# Swaps in a minibinder against PilM

The target is the type IV pilus biogenesis protein PilM, from Bacillaceae.

Target sequence: MAIRFLPGKKKHVNLIIKDHVIRYAELKSQRDLDLAKWDERFLPPGIIKDGKIQDYDTLALILEECVNGWKIKNRQVYFTVPDPFIVLRKLTIPGDVQEDEIKGYLYMELGTSIHLPFEEPVFDYHVLGANHQNSTEILLFAAPEEVVLEYTELFEDAKLRPAAADISSLALYRLYSSYFEEQQSEAIMLIQIDLISAVCSIFKSEILYL

Starting binder: MEERFESPDGNVKYIIRKNPNGTYTLQYFYRTKSGSPMIVEAYVKDKRRLEIVLRLVERLAKIWEELN

In silico complex, binder last:
């Protein structure tokens, strides 16, 4: 299965699963601030805790009802990996590594010099630019393969076509991208407030700062 | 039910939605004079919490304006 971080621009459904809710969203037009289609289904407590699925069978049944009710069967989905499982690392790539070699370089370094809190990562990266010494800086995105596969299986069982794993801040940034592009802004602040948590993300020149 | 607001100069826009379970969703868009946006998506349990979050967001917008 080929799941990507940092998905492309293909038309898709955005699927967000949090401990308390399943949401879907689809952008109809990039010129408006409104979403084309969206809906949500609130979850009973105990099904998901801190992004960990506690009751797979119940979640699968609820999701199946959502897929049928929202009429998104067989659609390509980009889904968010729960934030507790996401590792973000800013890394400097040696200057002799070409841009098309960065993925292979990271693959080698994850087994040696880059230590993650899990052994089997699914990863991707975004180029941040050159630093003062003309070395390339990147932002590495990684999550445990086990978590990504579990959510992928959940979506496939519900007759969806999971195509990419996403990060909530990046998904939100892309969702509102037309608002930013028209205004030529240098810095952007995105804030997500939920029942028990808040996340602030700042983007400068399309680069996420943590 | 959905409530929308847009300021005369277009620098503030927000959308408030009452959800079926009695909670509220707020989408709040602010743009500084220099054009730097602040966007808030909030999910809160009731109208009193929504009012508190709106006051917080308005204070954050003023801070964002001062930084940019």
């Amino acid at each position: 299965m080929a799941i990507r971080f940092l998905p492309g621009k293909k038309k898709h459904v955005n699927l967000i699963i949090k401990d308390h809710v399943i949401r879907y969203a689809e952008l109809k037009s990039q010129r408006d601030l409104d979403l084309a289609k969206w809906d949500e289904r609130f979850l009973p407590p105990g099904i998901i805790k801190d992004g960990k699925i506690q009751d797979y069978d119940t979640l699968a049944l609820i999701l199946e009802e959502c897929v049928n009710g929202w009429k998104i069967k067989n659609r390509q989905v980009y889904f968010t990996v729960p934030d507790p499982f996401i590792v973000l690392r800013k890394l400097t790539i040696p200057g002799d590594v070409q841009e098309d070699e960065i993925k292979g370089y990271l693959y080698m370094e994850l087994g040696t010099s880059i230590h993650l809190p899990f052994e089997e990562p699914v990863f991707d990266y975004h180029v941040l630019g050159a630093n003062h010494q003309n070395s390339t800086e990147i932002l590495l995105f990684a999550a445990p393969e086990e978590v990504v596969l579990e959510y992928t299986e959940l979506f496939e069982d519900a007759k969806l076509r999971p195509a990419a794993a996403d990060i909530s801040s990046l998904a939100l940034y892309r969702l509102y991208s037309s608002y930013f592009e028209e205004q030529q802004s240098e810095a952007i602040m995105l804030i997500q407030i939920d029942l028990i948590s808040a996340v602030c993300s700042i983007f400068k020149s399309e680069i996420l700062y943590l | 039910m959905e409530e929308r607001f847009e300021s005369p100069d277009g620098n503030v826009k927000y959308i408030i939605r009452k959800n079926p379970n009695g909670t509220y969703t707020l989408q709040y868009f602010y743009r500084t004079k220099s054009g730097s946006p602040m966007i808030v998506e909030a999910y809160v349990k009731d109208k009193r919490r929504l009012e508190i979050v709106l006051r917080l967001v308005e204070r954050l917008a003023k801070i964002w304006e001062e930084l940019n």

Every structure and every verdict on binding here is a computed prediction, not a measurement.

## Step 1: R17A and Y43L

Q: The binder's R17, in strand 2, rests on target W38. Its Y43, in strand 4, contacts target H20, F42 and L195 and forms a backbone hydrogen bond with I193. What happens when both shrink?

A: The pair is predicted to be damaging, and the starting design remains the running best. No reliable binding pose emerges, and neither swap can be singled out as the cause.

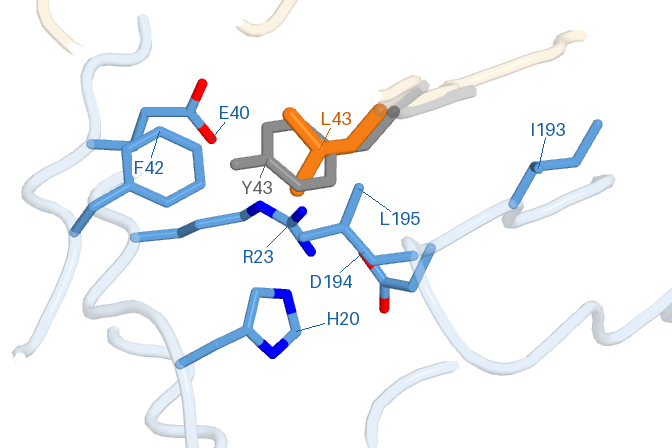
Y43L near target H20, F42, I193 and L195, with the old side chain gray, the new one orange and target residues blue. These views use one predicted model apiece and draw its polar contacts as dashes; the text goes by what most predictions agree on, which may be fewer bonds.

## Step 2: G35H

Q: Binder G35, in strand 4, only grazes target Q183 and S185. How does histidine fare there?

A: It is predicted to be tolerated, with no real change, and is not kept. H35 merely brushes target E186, suggesting room for a side chain but little for it to grip.

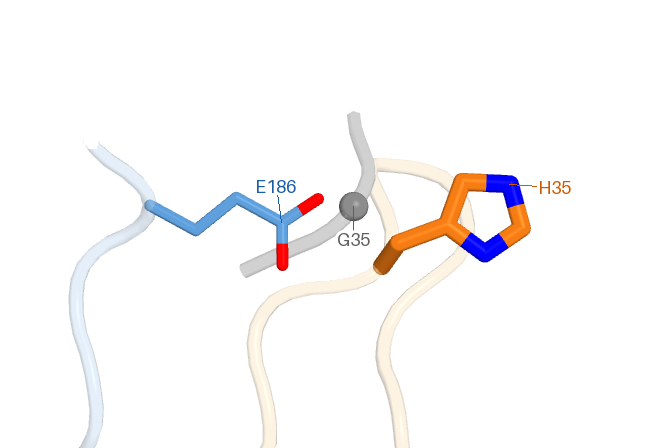
G35H beside target E186.

## Step 3: A42V

Q: In strand 4, binder A42 sits against target I193. What does a larger hydrophobic side chain do?

A: Valine is predicted to be severely damaging, and the complex can no longer be modelled with confidence. Its extra methyl groups may crowd a spot that fits alanine closely.

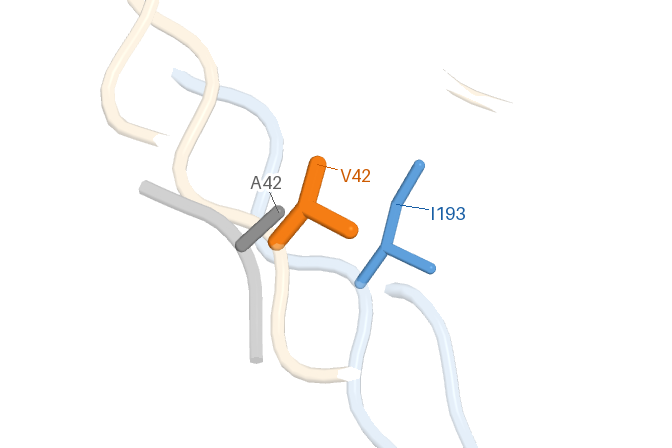
A42V beside target I193.

## Step 4: V53F

Q: V53, in the binder's helix, makes only glancing contact with target I193. What follows from putting phenylalanine there?

A: The swap is predicted to be damaging and leaves no trustworthy pose. The ring may be too bulky near I193, or it may disturb the binder's own packing.

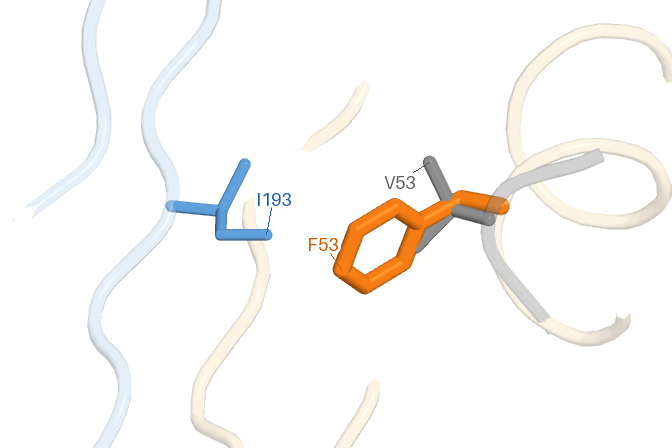
V53F beside target I193.

## Step 5: R17L

Q: Binder R17 lies against target W38. What if this long, charged side chain becomes leucine?

A: R17L is predicted to be advantageous and gives a new running best. L17 has no stable contact with the target, but the pose shifts. Binder R4 now hydrogen bonds to target Y179, while binder K13 leans on that residue and bonds to its backbone. Binder N19, Q27 and P37 lose contacts with target F42, Y176 and F180, respectively. The benefit is probably indirect, arising from how the binder sits.

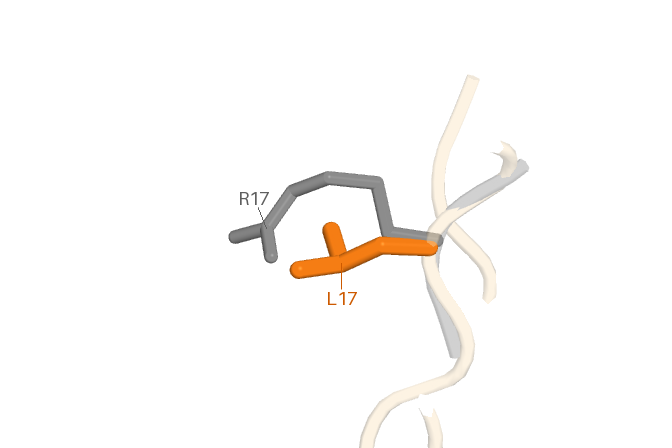
R17L, with no target residue near enough to be drawn.

## Step 6: Y43M

Q: In the running best, binder Y43 touches target R23, D194 and L195 and keeps its backbone bond to I193. How does methionine compare?

A: This swap is predicted to be highly damaging. With no dependable pose, there are no contacts to explain why, though a flexible side chain might support this part of the strand poorly.

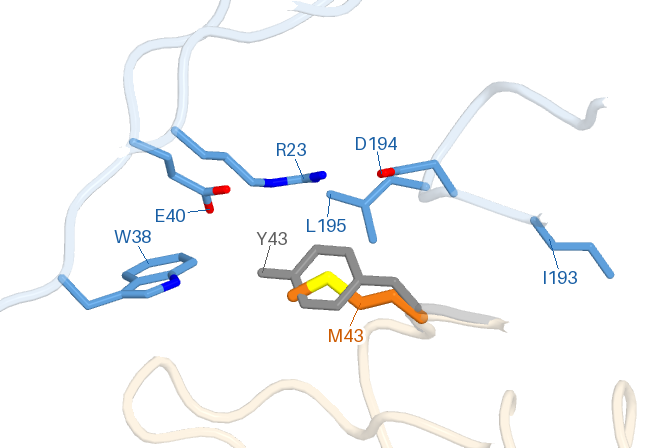
Y43M near target R23, I193, D194 and L195.

## Step 7: R31D and Y43A

Q: Binder R31, in strand 3, contacts target F180 and Q183 and hydrogen bonds to the backbone of E181. Binder Y43 meets target R23, D194 and L195. What do aspartate and alanine do in their places?

A: Together they are predicted to be severely damaging, and no convincing complex forms. Aspartate cannot donate arginine's hydrogen bond and could be repelled by target E181, while alanine offers little packing surface. Either or both could be responsible.

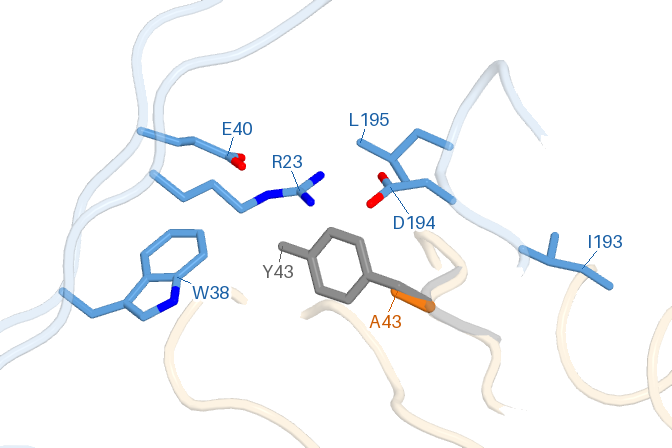
Y43A near target R23, I193, D194 and L195.

## Step 8: N21S

Q: N21, in a binder loop, now rests on target W38. What is the effect of a smaller polar residue?

A: Serine is predicted to be advantageous, so N21S joins R17L in the running best. S21 hydrogen bonds to target E40 and nestles against E40 and F42. Binder N19 gains a hydrogen bond to target W38, and binder R4 forms a salt bridge with target D34, though binder E2 also nears that like charge. Binder F29 and Y43 lose target L172 and L195, respectively. The short hydroxyl side chain likely lets the loop settle against the acidic E40.

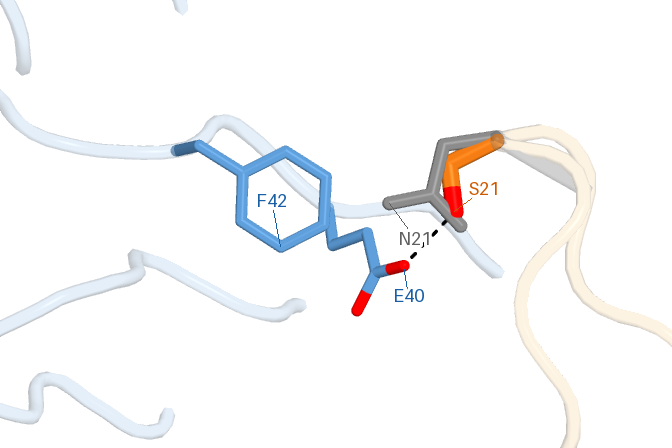
N21S beside target E40 and F42.

## Step 9: N11Q and I39R

Q: Binder loop residue N11 just reaches target F180. Binder I39, in strand 4, fits against target L172, Y173, Y176 and L190, with backbone bonds to M189 and I191. What comes of lengthening the first and charging the second?

A: The combination is predicted to be very damaging, with no reliable pose. Forcing arginine into a hydrophobic pocket is the likelier cause, although this step does not isolate it.

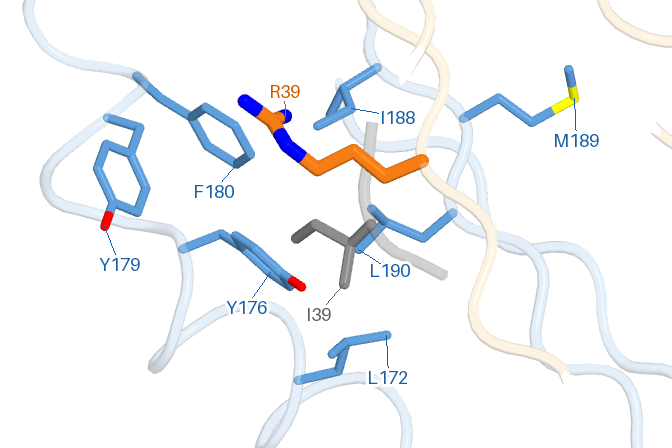
I39R among target L172, Y176, Y179, F180 and L190.

## Step 10: F29I

Q: The ring of binder F29, in strand 3, lies against target L175, Y176 and Y179. How does a branched hydrophobic residue fare?

A: Isoleucine is predicted to be strongly damaging. I29 touches target Y176 and F180 but not L175 or Y179. Binder K13 and I15 also lose Y179, and binder R31 loses Y176, while binder T23 and M38 pick up target F42 and I191. The broad ring probably seats this face of the sheet on the target helix in a way isoleucine cannot.

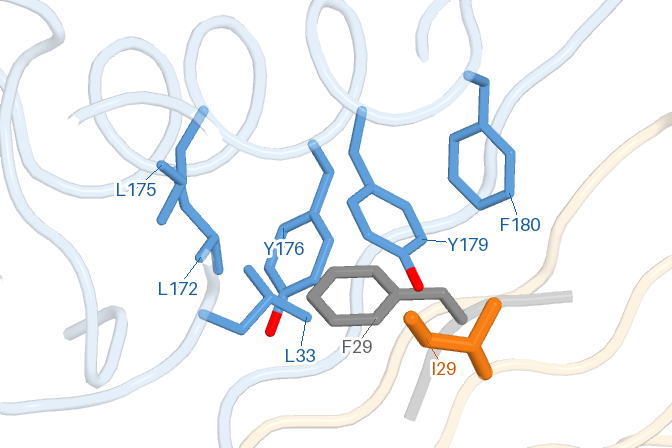
F29I near target L175, Y176, Y179 and F180.

## Step 11: N11D and V40T

Q: Binder N11 skims target F180, and binder V40, in strand 4, presses on target I191. What happens with similarly shaped but more polar replacements?

A: These swaps are predicted to be severely damaging, and the model cannot place the binder confidently. Threonine's hydroxyl may suit the hydrophobic I191 poorly, but the new charge at binder position 11 could also contribute.

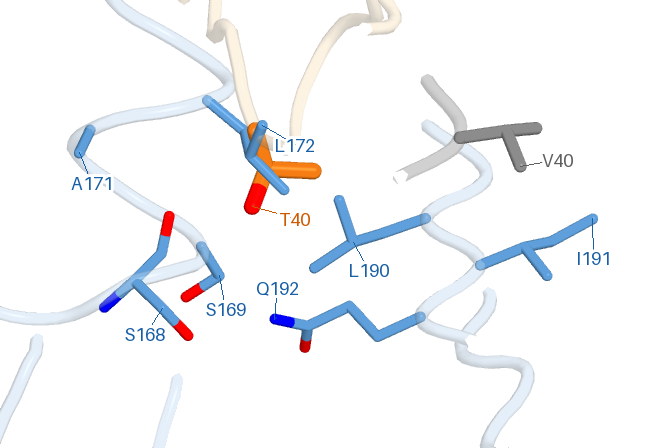
V40T near target L172, L190, I191 and Q192.

## Step 12: I39V and Y43W

Q: Binder I39 occupies the pocket of target L172, Y173, Y176 and L190, while binder Y43 contacts target R23 and D194. What if the first shrinks and the second grows?

A: The pair is predicted to be damaging. V39 loses target Y173, whereas W43 adds target H20, V21, F42 and L195. Binder S21 gains a backbone bond to target E40, but binder N19 and T23 lose hydrogen bonds to target W38 and E40, and binder W64 leaves target I202. An underfilled pocket or a bulky tryptophan could each account for the decline.

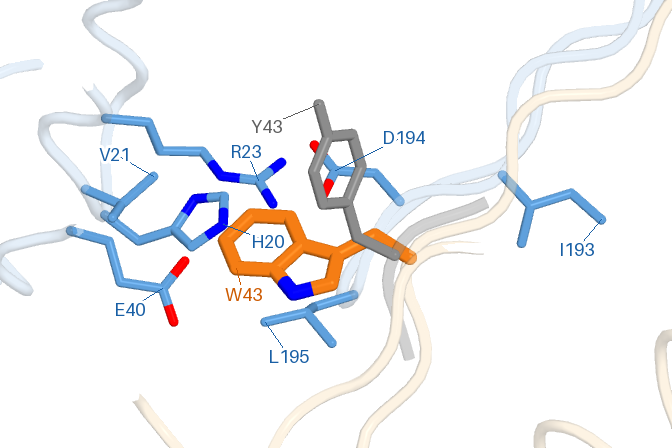
Y43W near target H20, V21, R23, D194 and L195.

## Step 13: I39T

Q: Binder I39 sits among target L172, Y173, Y176 and L190. What does threonine alone do here?

A: I39T is predicted to be damaging. T39 keeps the same neighbors and backbone bonds, and binder F29 and P37 even gain target L172 and Y173. Chemistry may matter more than the contacts suggest: a smaller, polar side chain is a poorer match for a hydrophobic pocket.

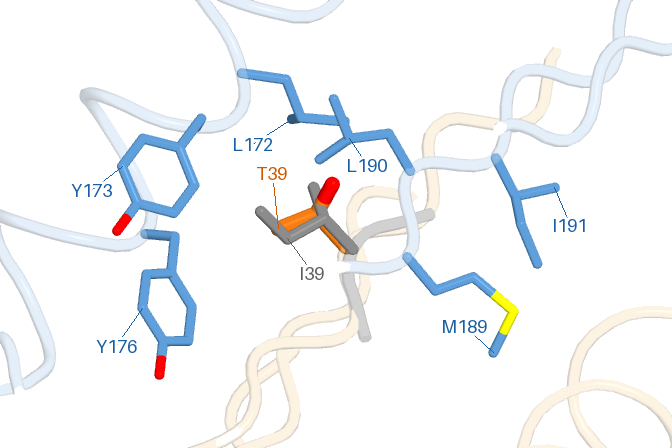
I39T among target L172, Y173, Y176 and L190.

## Step 14: E41V

Q: Binder E41, in strand 4, touches target L172 and pairs through its backbone with I191 and I193. How does replacing its charge with valine turn out?

A: The change is predicted to be damaging. V41 retains those contacts, and the only visible loss is between binder W64 and target I202. The contacts do not clearly explain the result.

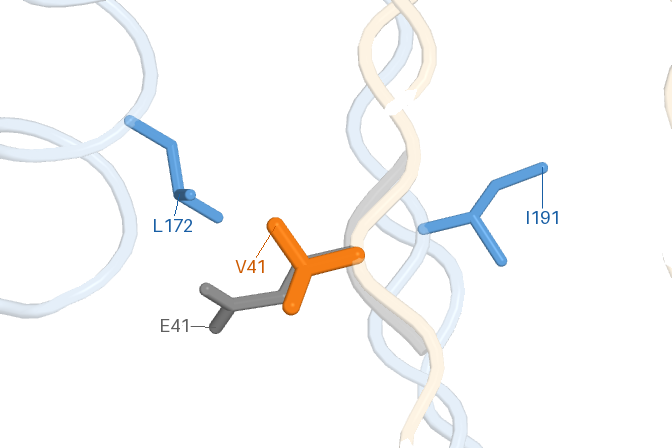
E41V beside target L172 and I191.

## Step 15: Y43D

Q: Binder Y43 lies against target R23 and D194. What does a negative charge do between them?

A: Aspartate is predicted to be damaging. D43 keeps the backbone bond, touches target L195 and forms salt bridges with target K18 and R23, but sits close to the like-charged D194. Although binder S21 gains a backbone bond to target E40, binder R4, I15 and N19 lose their links to target D34, Y179 and W38. Repulsion and these distant losses may outweigh the new salt bridges.

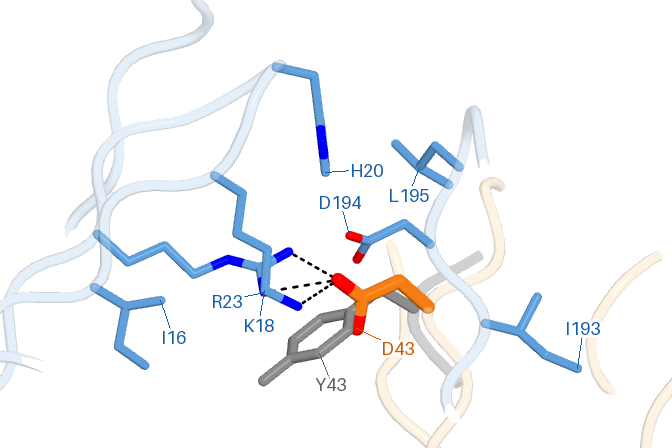
Y43D near target K18, R23, D194 and L195.

## Step 16: Y43V

Q: Binder Y43 contacts target R23 and D194, with its backbone bonded to I193. How does valine compare?

A: Y43V is predicted to be tolerated, about level with the running best, and is not carried forward. V43 preserves those contacts, and both it and binder T23 reach target L195. A ring thus seems unnecessary here. Valine and tyrosine both favor strands, which may help them maintain the backbone pairing.

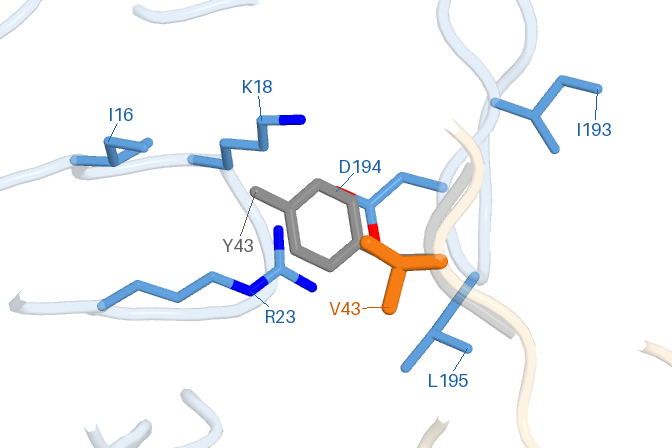
Y43V near target R23, I193, D194 and L195.

## Step 17: K13V and Q27F

Q: Binder K13, in strand 2, rests on target Y179, and binder Q27, in strand 3, lightly touches target L172 and L175. What happens when both turn hydrophobic?

A: The pair is predicted to be advantageous and becomes the running best. V13 contacts target Y179 and F180, and F27 settles against target L33, L172 and L175. Binder F29 regains target L172, and binder E41 hydrogen bonds to target Q192. Binder R4 trades its salt bridge with target D34 for a bond to the backbone of L33, binder E2 moves away from D34, and binder R31 loses target Y176. Fuller coverage of the hydrophobic surface likely helps, though the swaps' separate shares are unknown.

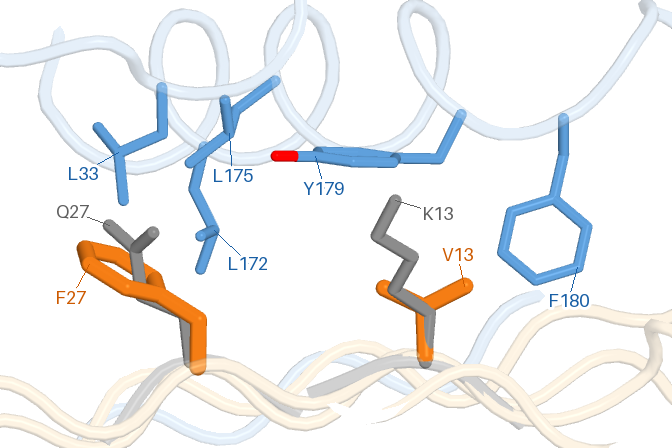
Q27F and K13V near target L33, L172, L175, Y179 and F180.

## The final design

The best design overall carries K13V, R17L, N21S and Q27F. Its interface is modelled with confidence, and its predicted binding is far better than that of the start.

Final binder: MEERFESPDGNVVYIILKNPSGTYTLFYFYRTKSGSPMIVEAYVKDKRRLEIVLRLVERLAKIWEELN

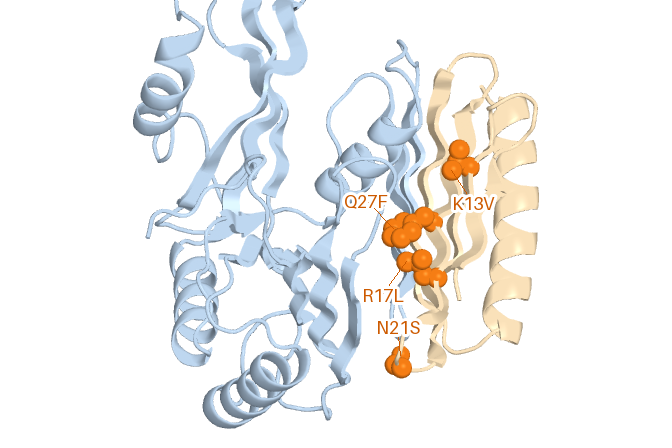
The whole final complex, with the target pale blue, the binder pale orange and the side chains that differ from the start as orange spheres.

## What PilM wants from a binder

The predictions favor a binder whose strand 4 pairs backbone to backbone with target M189, I191 and I193. Along that strand, they favor isoleucine at 39 for the hydrophobic pocket, glutamate at 41, a small alanine at 42, and tyrosine or valine at 43. Valine at 40 covers target I191, though it is never swapped alone.

Against the target helix from L172 to Y179, the models prefer phenylalanine at binder position 29, supported by the hydrophobic pair V13 and F27. Serine at 21 suits target E40, and leucine at 17 seems to help indirectly. Binder R31 and W64 add contacts near target F180 and M189, but their individual worth is untested.

The predictions argue against polar or charged residues at binder position 39, extra bulk near target I193 at 42 or 53, isoleucine at 29, valine at 41, and methionine or aspartate at 43. Added contacts or salt bridges do not by themselves ensure better predicted binding.